Researcher: A methionine juts from a helix at the heart of this site on the PTS lactose/cellobiose transporter subunit IIA from Coriobacteriales.

The target's sequence is: MDEDEISAVAMKVILNAGDARNCLDEATAKLEAFDFDGVEKALEEADQKILLAHNAQTGMIQRQAAGEKFEYSLLLVHAQDTLMTIDAELHLFKRLVPVFKALKAQN

The starting nanobody, numbered sequentially like the target, is: EVQLVESGGGQVETGGSLRLSCQASGSILGAYVFAWFRQRPGKEREFVATIILSNGKKTYGSSVKGRFTISRDNAKSTVYLQMNSLKPEDTAVYYCYAFSKFFESWGQGTQVTVSS

Computed backbone of the complex, before any changes:
């Protein structure tokens, strides 16, 4: 895989991960209004974007596992960091939703 | 607060040229990569070009390679996209993107319209 192809993969990961972050911003807005159905829909959309980001690099990983040589890419490292950070935000958000539901039910 | 400001967009005929500029303002220090993306009507945002600032290495999307050139003026903290041999399918909003250890930033976009 040449450098142009690696950069295209990295940028597609960055874009899909960024779309997932936008979904998390929407989930936050829904949570501020105690719209828990809206929260769950936004989190599901975020999951879909995270999956697209992972899938964007799957073909590259399969070629590398088959023995194809790839050059080091700082852009790809950044893309992975971005994806994993946003995925961690998503998992944290999901764990906090039941806490907010319980707090709302007491009030 | 880090801001990227694109300029140089406009309308041009098929076969023409435009040069886009992306100027950093604020504290964009030691950026590792600058990139250009574009969003064509009804399409997702797509990769156009990158430049790695430490070694000057450039990469391009397959649809623009050979026609577009990314470059940087370090003294002005500005990145350029020289677009030659423009085609109607190059019509899009063009976005500047940069990241470093401390920040990631997108510009607001500049419209490029290539008429038949």

How do they meet?

Modeller: Every structure and outcome here is a computed prediction, with no binding measurement behind it. The binder's framework residues Phe37 and Phe47 rest against that methionine, target Met11. Binder Lys57 and Lys65 form salt bridges with target Glu3 and Asp4, while CDR3 reaches target Leu75 and His78.

Researcher: Each step modifies the best design so far, the parent. What do L53M, F99W and E104D do together?

Modeller: They are predicted to improve binding, and all are carried forward. In CDR3, Phe99 lay against target Leu75 and His78; Trp99 meets Leu74 and His78, hydrogen bonding to the latter. Asp104 also bonds to His78, which Glu104 only grazed. Position 53 in CDR2 makes no lasting contact either way. The new bonds may outweigh packing lost by binder Tyr32 and Phe37, but no single swap can be credited.

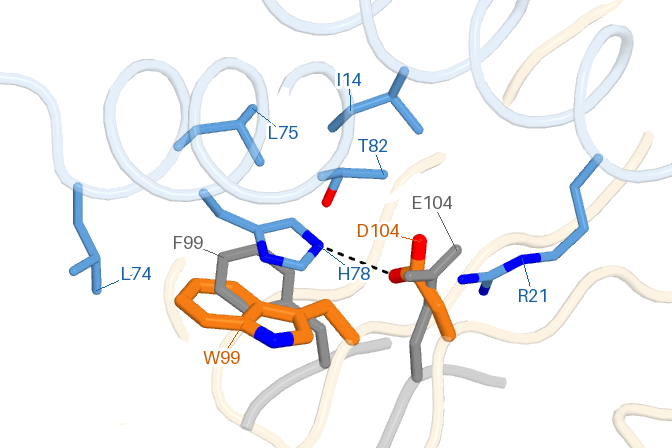
F99W and E104D, with old side chains gray, new ones orange, and target residues including Leu74, Leu75 and His78 blue. The close-ups each come from a single predicted structure, whose polar contacts are dashed; the text counts only contacts that most of the models share.

Researcher: What about D104Y?

Modeller: Predicted binding is much weaker. The parent's aspartate bonds to target His78, whereas the tyrosine variant cannot be placed reliably, so its contacts offer no explanation.

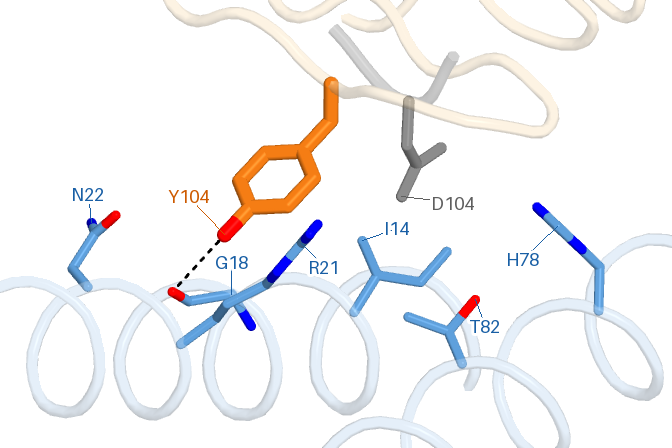
D104Y near target Ile14, Arg21, His78 and Thr82.

Researcher: How does T59N fare?

Modeller: It is expected to hurt. Thr59 in CDR2 touches target Glu3, Asp4 and Ser7 and hydrogen bonds to Ser7. Asparagine adds a bond to Asp4 but packs only against Ser7, and binder Trp99 leaves target Leu74. An extra hydrogen bond need not pay, since polar groups must give up water to form it.

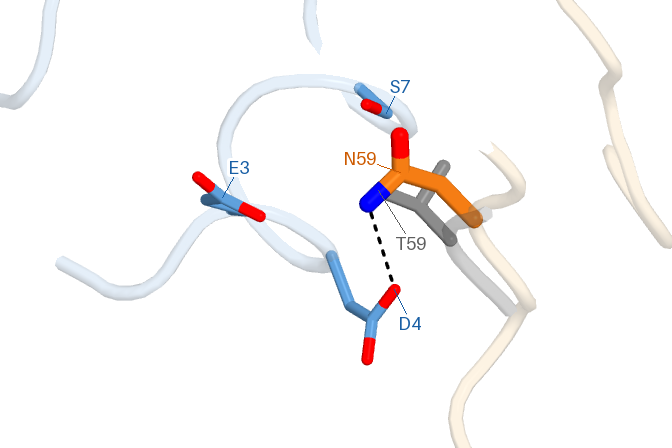
T59N beside target Glu3, Asp4 and Ser7.

Researcher: And K57S, T59G and Y97H together?

Modeller: They are predicted to destabilize the complex severely. The swaps remove Lys57, which pairs with target Glu3, Thr59, which bonds to Ser7, and CDR3's Tyr97, which covers Met11 and Ile14. No dependable arrangement emerges, and the blame cannot be divided.

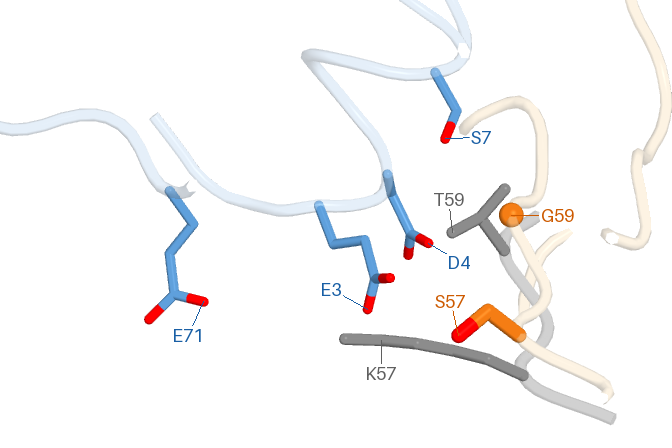
T59G and K57S with target Glu3, Asp4, Ser7 and Glu71.

Researcher: What does I52T do?

Modeller: Predicted binding is essentially unchanged, and the parent stays. Neither side chain at this CDR2 position consistently reaches the target, which probably explains the indifference.

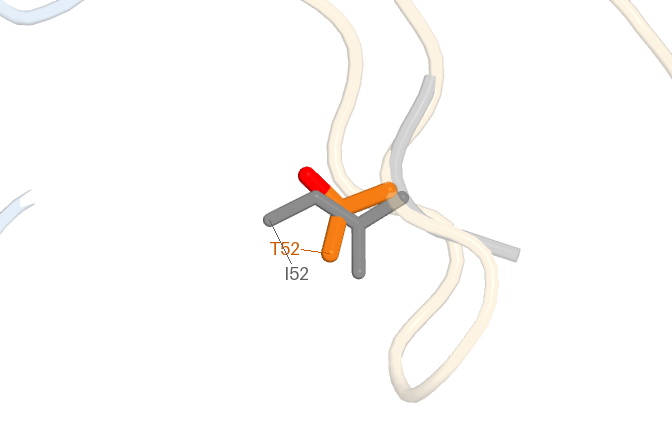
I52T, with no target residue close enough to draw.

Researcher: What happens with D104H?

Modeller: It is predicted to impair binding. Histidine trades the bond to target His78 for packing against Gly18 and Ile86. Binder Trp99 gains target Ile14 and Thr82 but loses Leu74, and binder Val33 and Thr59 also shed contacts. This fairly polar ring apparently does not repay those losses.

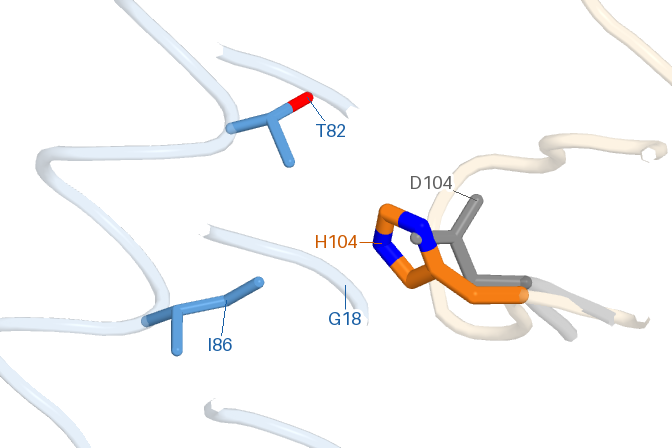
D104H with target Gly18, Thr82 and Ile86, the old binder overlaid on the new pose.

Researcher: And D104F?

Modeller: Predicted binding is stronger, making this the parent. Phenylalanine also gives up the His78 bond, but spreads across target Ile14, Gly18, Arg21, Thr82 and Ile86. Binder Tyr32 gains target Leu75 and His78, and binder Val33 moves from Leu75 to Met11. Glycine leaves room on a helix surface, and a wholly nonpolar ring seems to suit that space. Tyrosine's hydroxyl and histidine's nitrogens may be harder to accommodate.

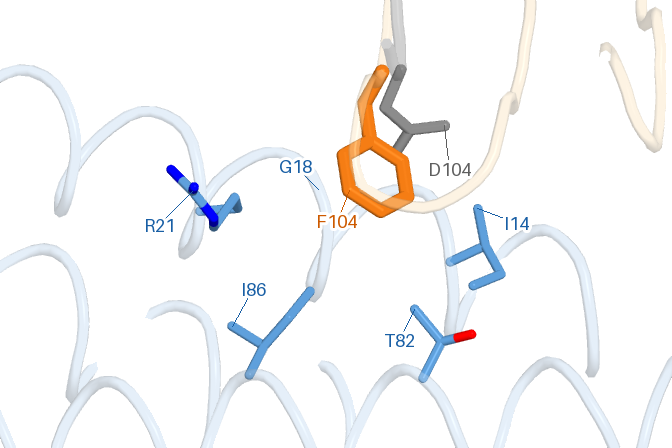
D104F with target Ile14, Gly18, Arg21, Thr82 and Ile86, the old binder overlaid on the new pose.

Researcher: What comes of K57Y?

Modeller: It is expected to hurt badly. Lys57 in CDR2 forms a salt bridge with target Glu3, which neutral tyrosine cannot reproduce. That suggests the charge matters, although the variant's placement is too uncertain to interpret.

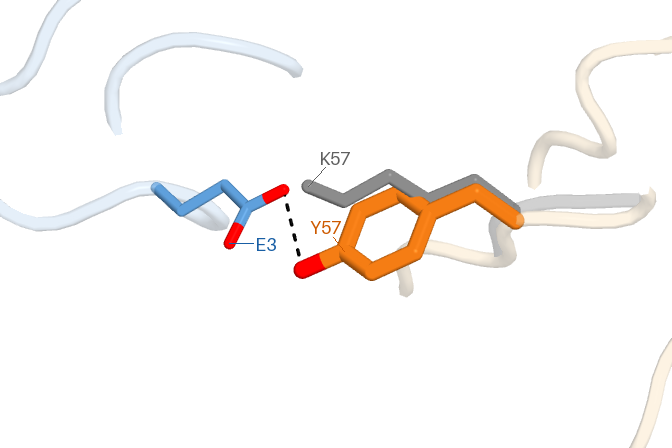
K57Y beside target Glu3.

Researcher: How about combining V33G, T59M and Y97W?

Modeller: Predicted binding stays about level, so the parent is retained. Gly33 in CDR1 loses valine's contact with target Met11. Met59 touches Ser7 and Leu75 without threonine's hydrogen bond. Trp97 keeps Met11 and Ile14 and adds Leu15, but lacks tyrosine's bond to the Ile14 backbone. Gains and losses may cancel, though the individual effects are hidden.

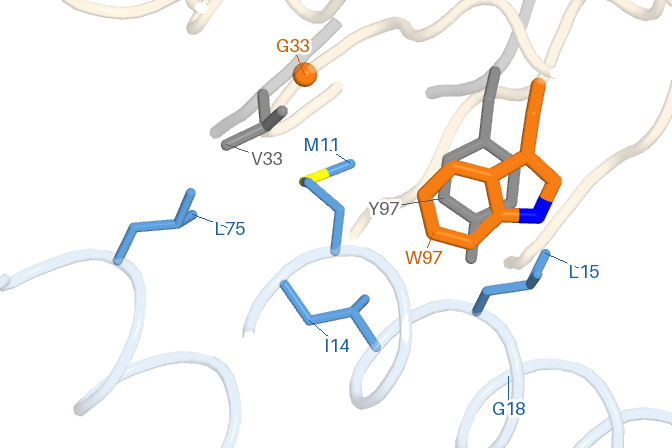
Y97W and V33G with target Met11, Ile14, Leu15 and Leu75.

Researcher: What is the effect of F102I?

Modeller: It is predicted to destabilize the complex. Phe102 in CDR3 spans target Thr85 and Ile86, whereas isoleucine reaches only Thr85. Binder Tyr32 and Trp99 lose some packing too. The shorter, branched side chain probably cannot cover what the flat ring does.

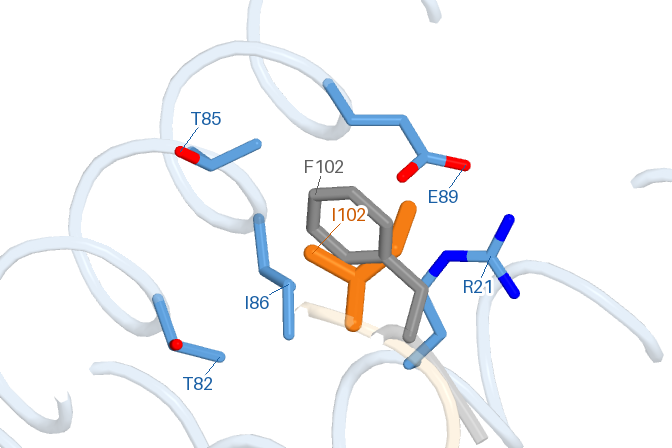
F102I near target Thr82, Thr85 and Ile86.

Researcher: And Y97E?

Modeller: Predicted binding is far weaker, and the model finds no trustworthy placement. Tyr97 lies on target Met11 and Ile14 and bonds to the latter's backbone. Glutamate would bring a charge to that greasy surface and normally cannot donate a hydrogen bond, both plausible penalties.

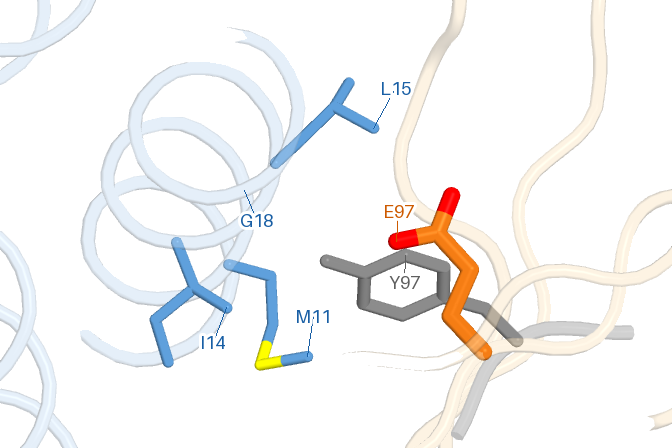
Y97E with target Met11, Ile14, Leu15 and Gly18.

Researcher: How does F104R turn out?

Modeller: It is predicted to impair binding greatly. The ring's packing around target Ile14, Gly18 and Ile86 disappears, and the new positive charge sits near target Arg21. Repulsion likely compounds the loss of nonpolar contact.

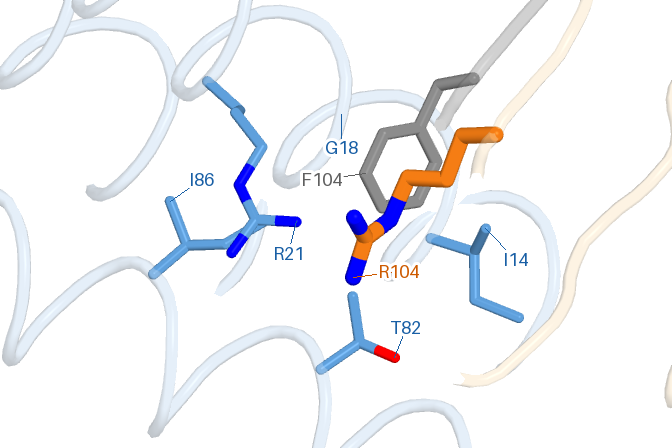
F104R with target Ile14, Gly18, Arg21, Thr82 and Ile86.

Researcher: What about T59K?

Modeller: It is expected to make little difference, and is not kept. Lysine gains a salt bridge with target Glu3 but gives up the Ser7 hydrogen bond and the packing against Asp4. The charge suits this acidic patch, yet the exchange appears even.

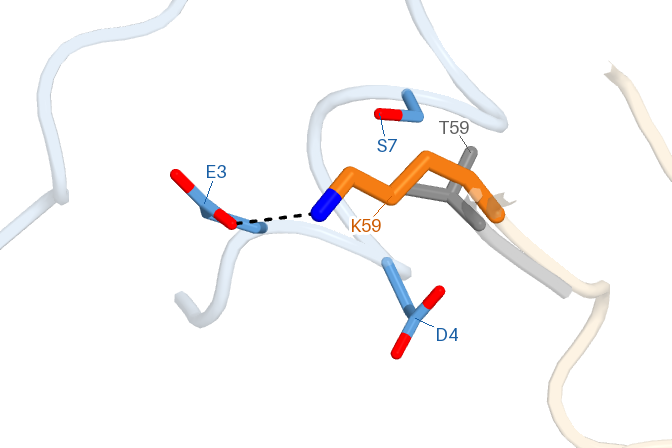
T59K beside target Glu3, Asp4 and Ser7.

Researcher: What does W99L do?

Modeller: Predicted binding is much weaker. In this parent, tryptophan stretches over target Ile14, Leu75, His78, Ala79 and Thr82; leucine retains only Ile14. Binder Tyr32 and Phe102 also lose contacts, suggesting that the broad indole both fills the space between helices and supports its neighbours.

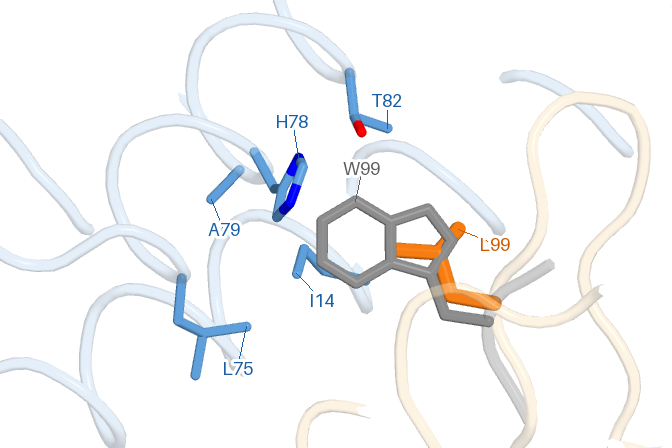
W99L with target Ile14, Leu75, His78, Ala79 and Thr82.

Researcher: And T59S?

Modeller: It is predicted to stabilize the complex and joins the parent. Serine keeps the hydrogen bond to target Ser7 while dropping threonine's packing against Glu3, Asp4 and Ser7. The contacts do not explain the gain; perhaps the hydroxyl settles more easily without the adjacent methyl group.

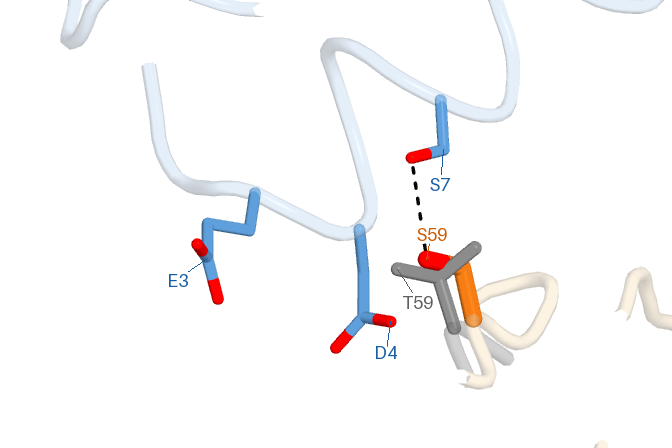
T59S beside target Glu3, Asp4 and Ser7.

Researcher: What does Y97W do on its own?

Modeller: It is expected to hurt considerably. Tryptophan still covers target Met11 and Ile14, but the backbone hydrogen bond goes. Binder Trp99 loses target Leu75 and Ala79, and binder Phe102 loses Thr85. The bulkier ring may disturb CDR3. Its tolerance in the step with V33G and T59M suggests that the cost depends on its surroundings.

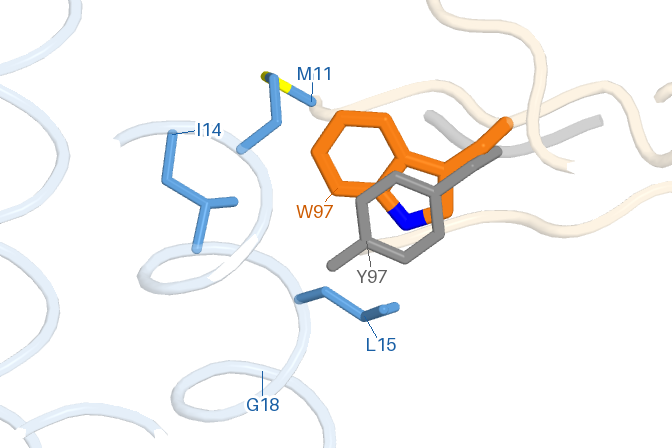
Y97W with target Met11, Ile14, Leu15 and Gly18.

Researcher: What happens with F104D?

Modeller: It is predicted to destabilize the complex markedly. Aspartate merely brushes target Ile14, abandoning the patch that phenylalanine covered, and the binder shifts. Binder Tyr32, Val33 and Phe37 lose target His78, Met11 and Leu15, respectively. Asp104's earlier bond to His78 does not return.

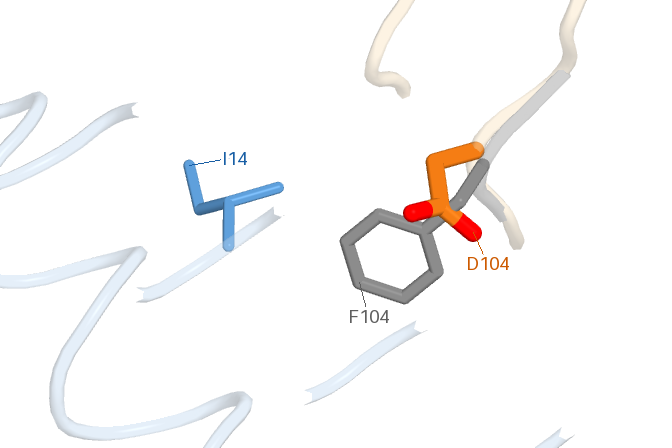
F104D near target Ile14, the old binder overlaid on the new pose.

Researcher: How do Y32F, S59N and Y97W fare together?

Modeller: Predicted binding is far weaker. Phe32 keeps target His78 but loses Leu75, Asn59 adds a hydrogen bond to Asp4, and Trp97 lacks the bond to the Ile14 backbone. Asn59 and Trp97 are each unfavorable alone in earlier steps, so this says little about Y32F itself.

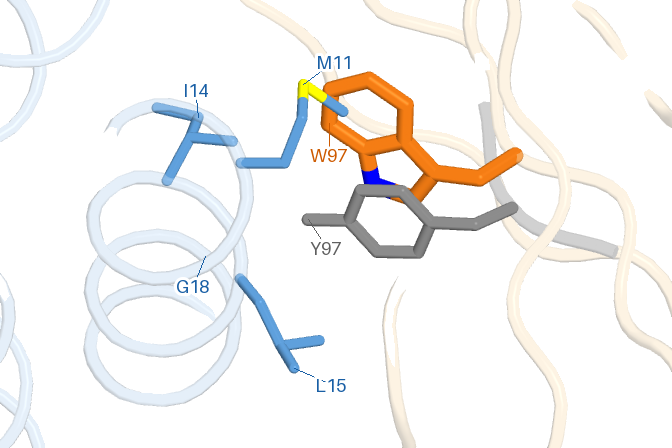
Y97W beside target Met11, Ile14, Leu15 and Gly18.

Researcher: And Y32Q?

Modeller: It is predicted to impair binding sharply. Tyr32 in CDR1 leans on target Leu75 and His78, while glutamine scarcely reaches His78. Binder Tyr97 also loses its hydrogen bond, and Trp99 its contact with Leu75. The ring may brace CDR3 in a way that a flexible polar chain cannot.

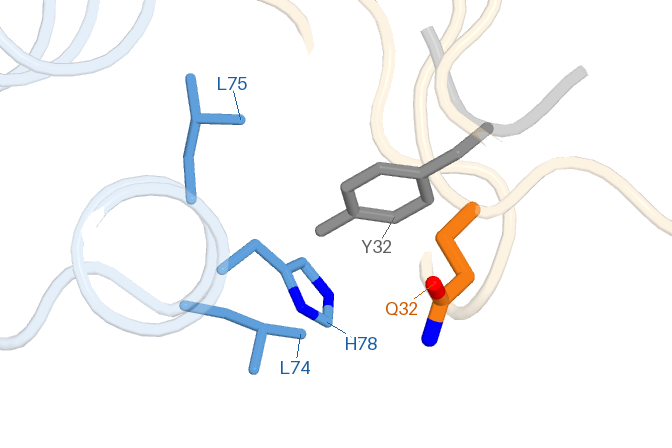
Y32Q with target Leu74, Leu75 and His78.

Researcher: Which design is best overall?

Modeller: The one carrying L53M, T59S, F99W and E104F relative to the start. Its predicted binding is much stronger than the original's, with moderate confidence in the modelled interface.

Its sequence is: EVQLVESGGGQVETGGSLRLSCQASGSILGAYVFAWFRQRPGKEREFVATIIMSNGKKSYGSSVKGRFTISRDNAKSTVYLQMNSLKPEDTAVYYCYAWSKFFFSWGQGTQVTVSS

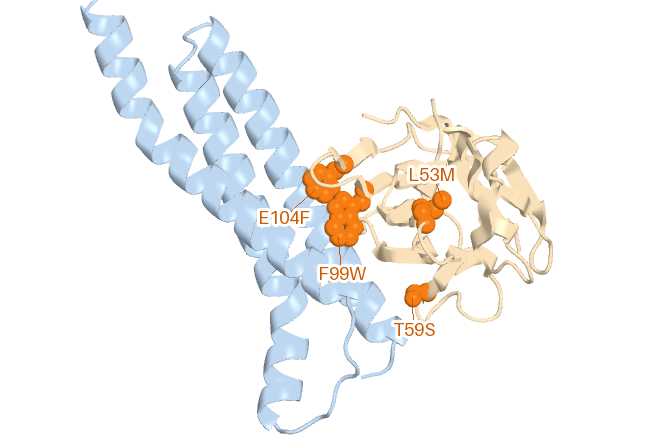
The whole final complex, with the target pale blue, the binder pale orange and side chains that differ from the start as orange spheres.

Researcher: What does this target want from a binder?

Modeller: The predictions favor aromatic side chains fitted closely to its helices. Binder Trp99 spans target Ile14, Leu75 and His78, Phe104 covers the space over Gly18, Phe102 reaches Thr85 and Ile86, and Tyr32 rests on Leu75 and His78. Binder Tyr97 combines packing with a bond to the target backbone, while the unchanged framework rings cover target Met11 and Leu15. At the polar end, the predictions favor binder Lys57 opposite target Glu3, and a small serine at 59 bonding to Ser7.

They disfavor replacing those CDR rings with nonaromatic side chains, putting charge at binder position 97 or 104, and using asparagine at 59. Nor are rings interchangeable: tyrosine or histidine at 104, and tryptophan as a lone swap at 97, are all expected to hurt.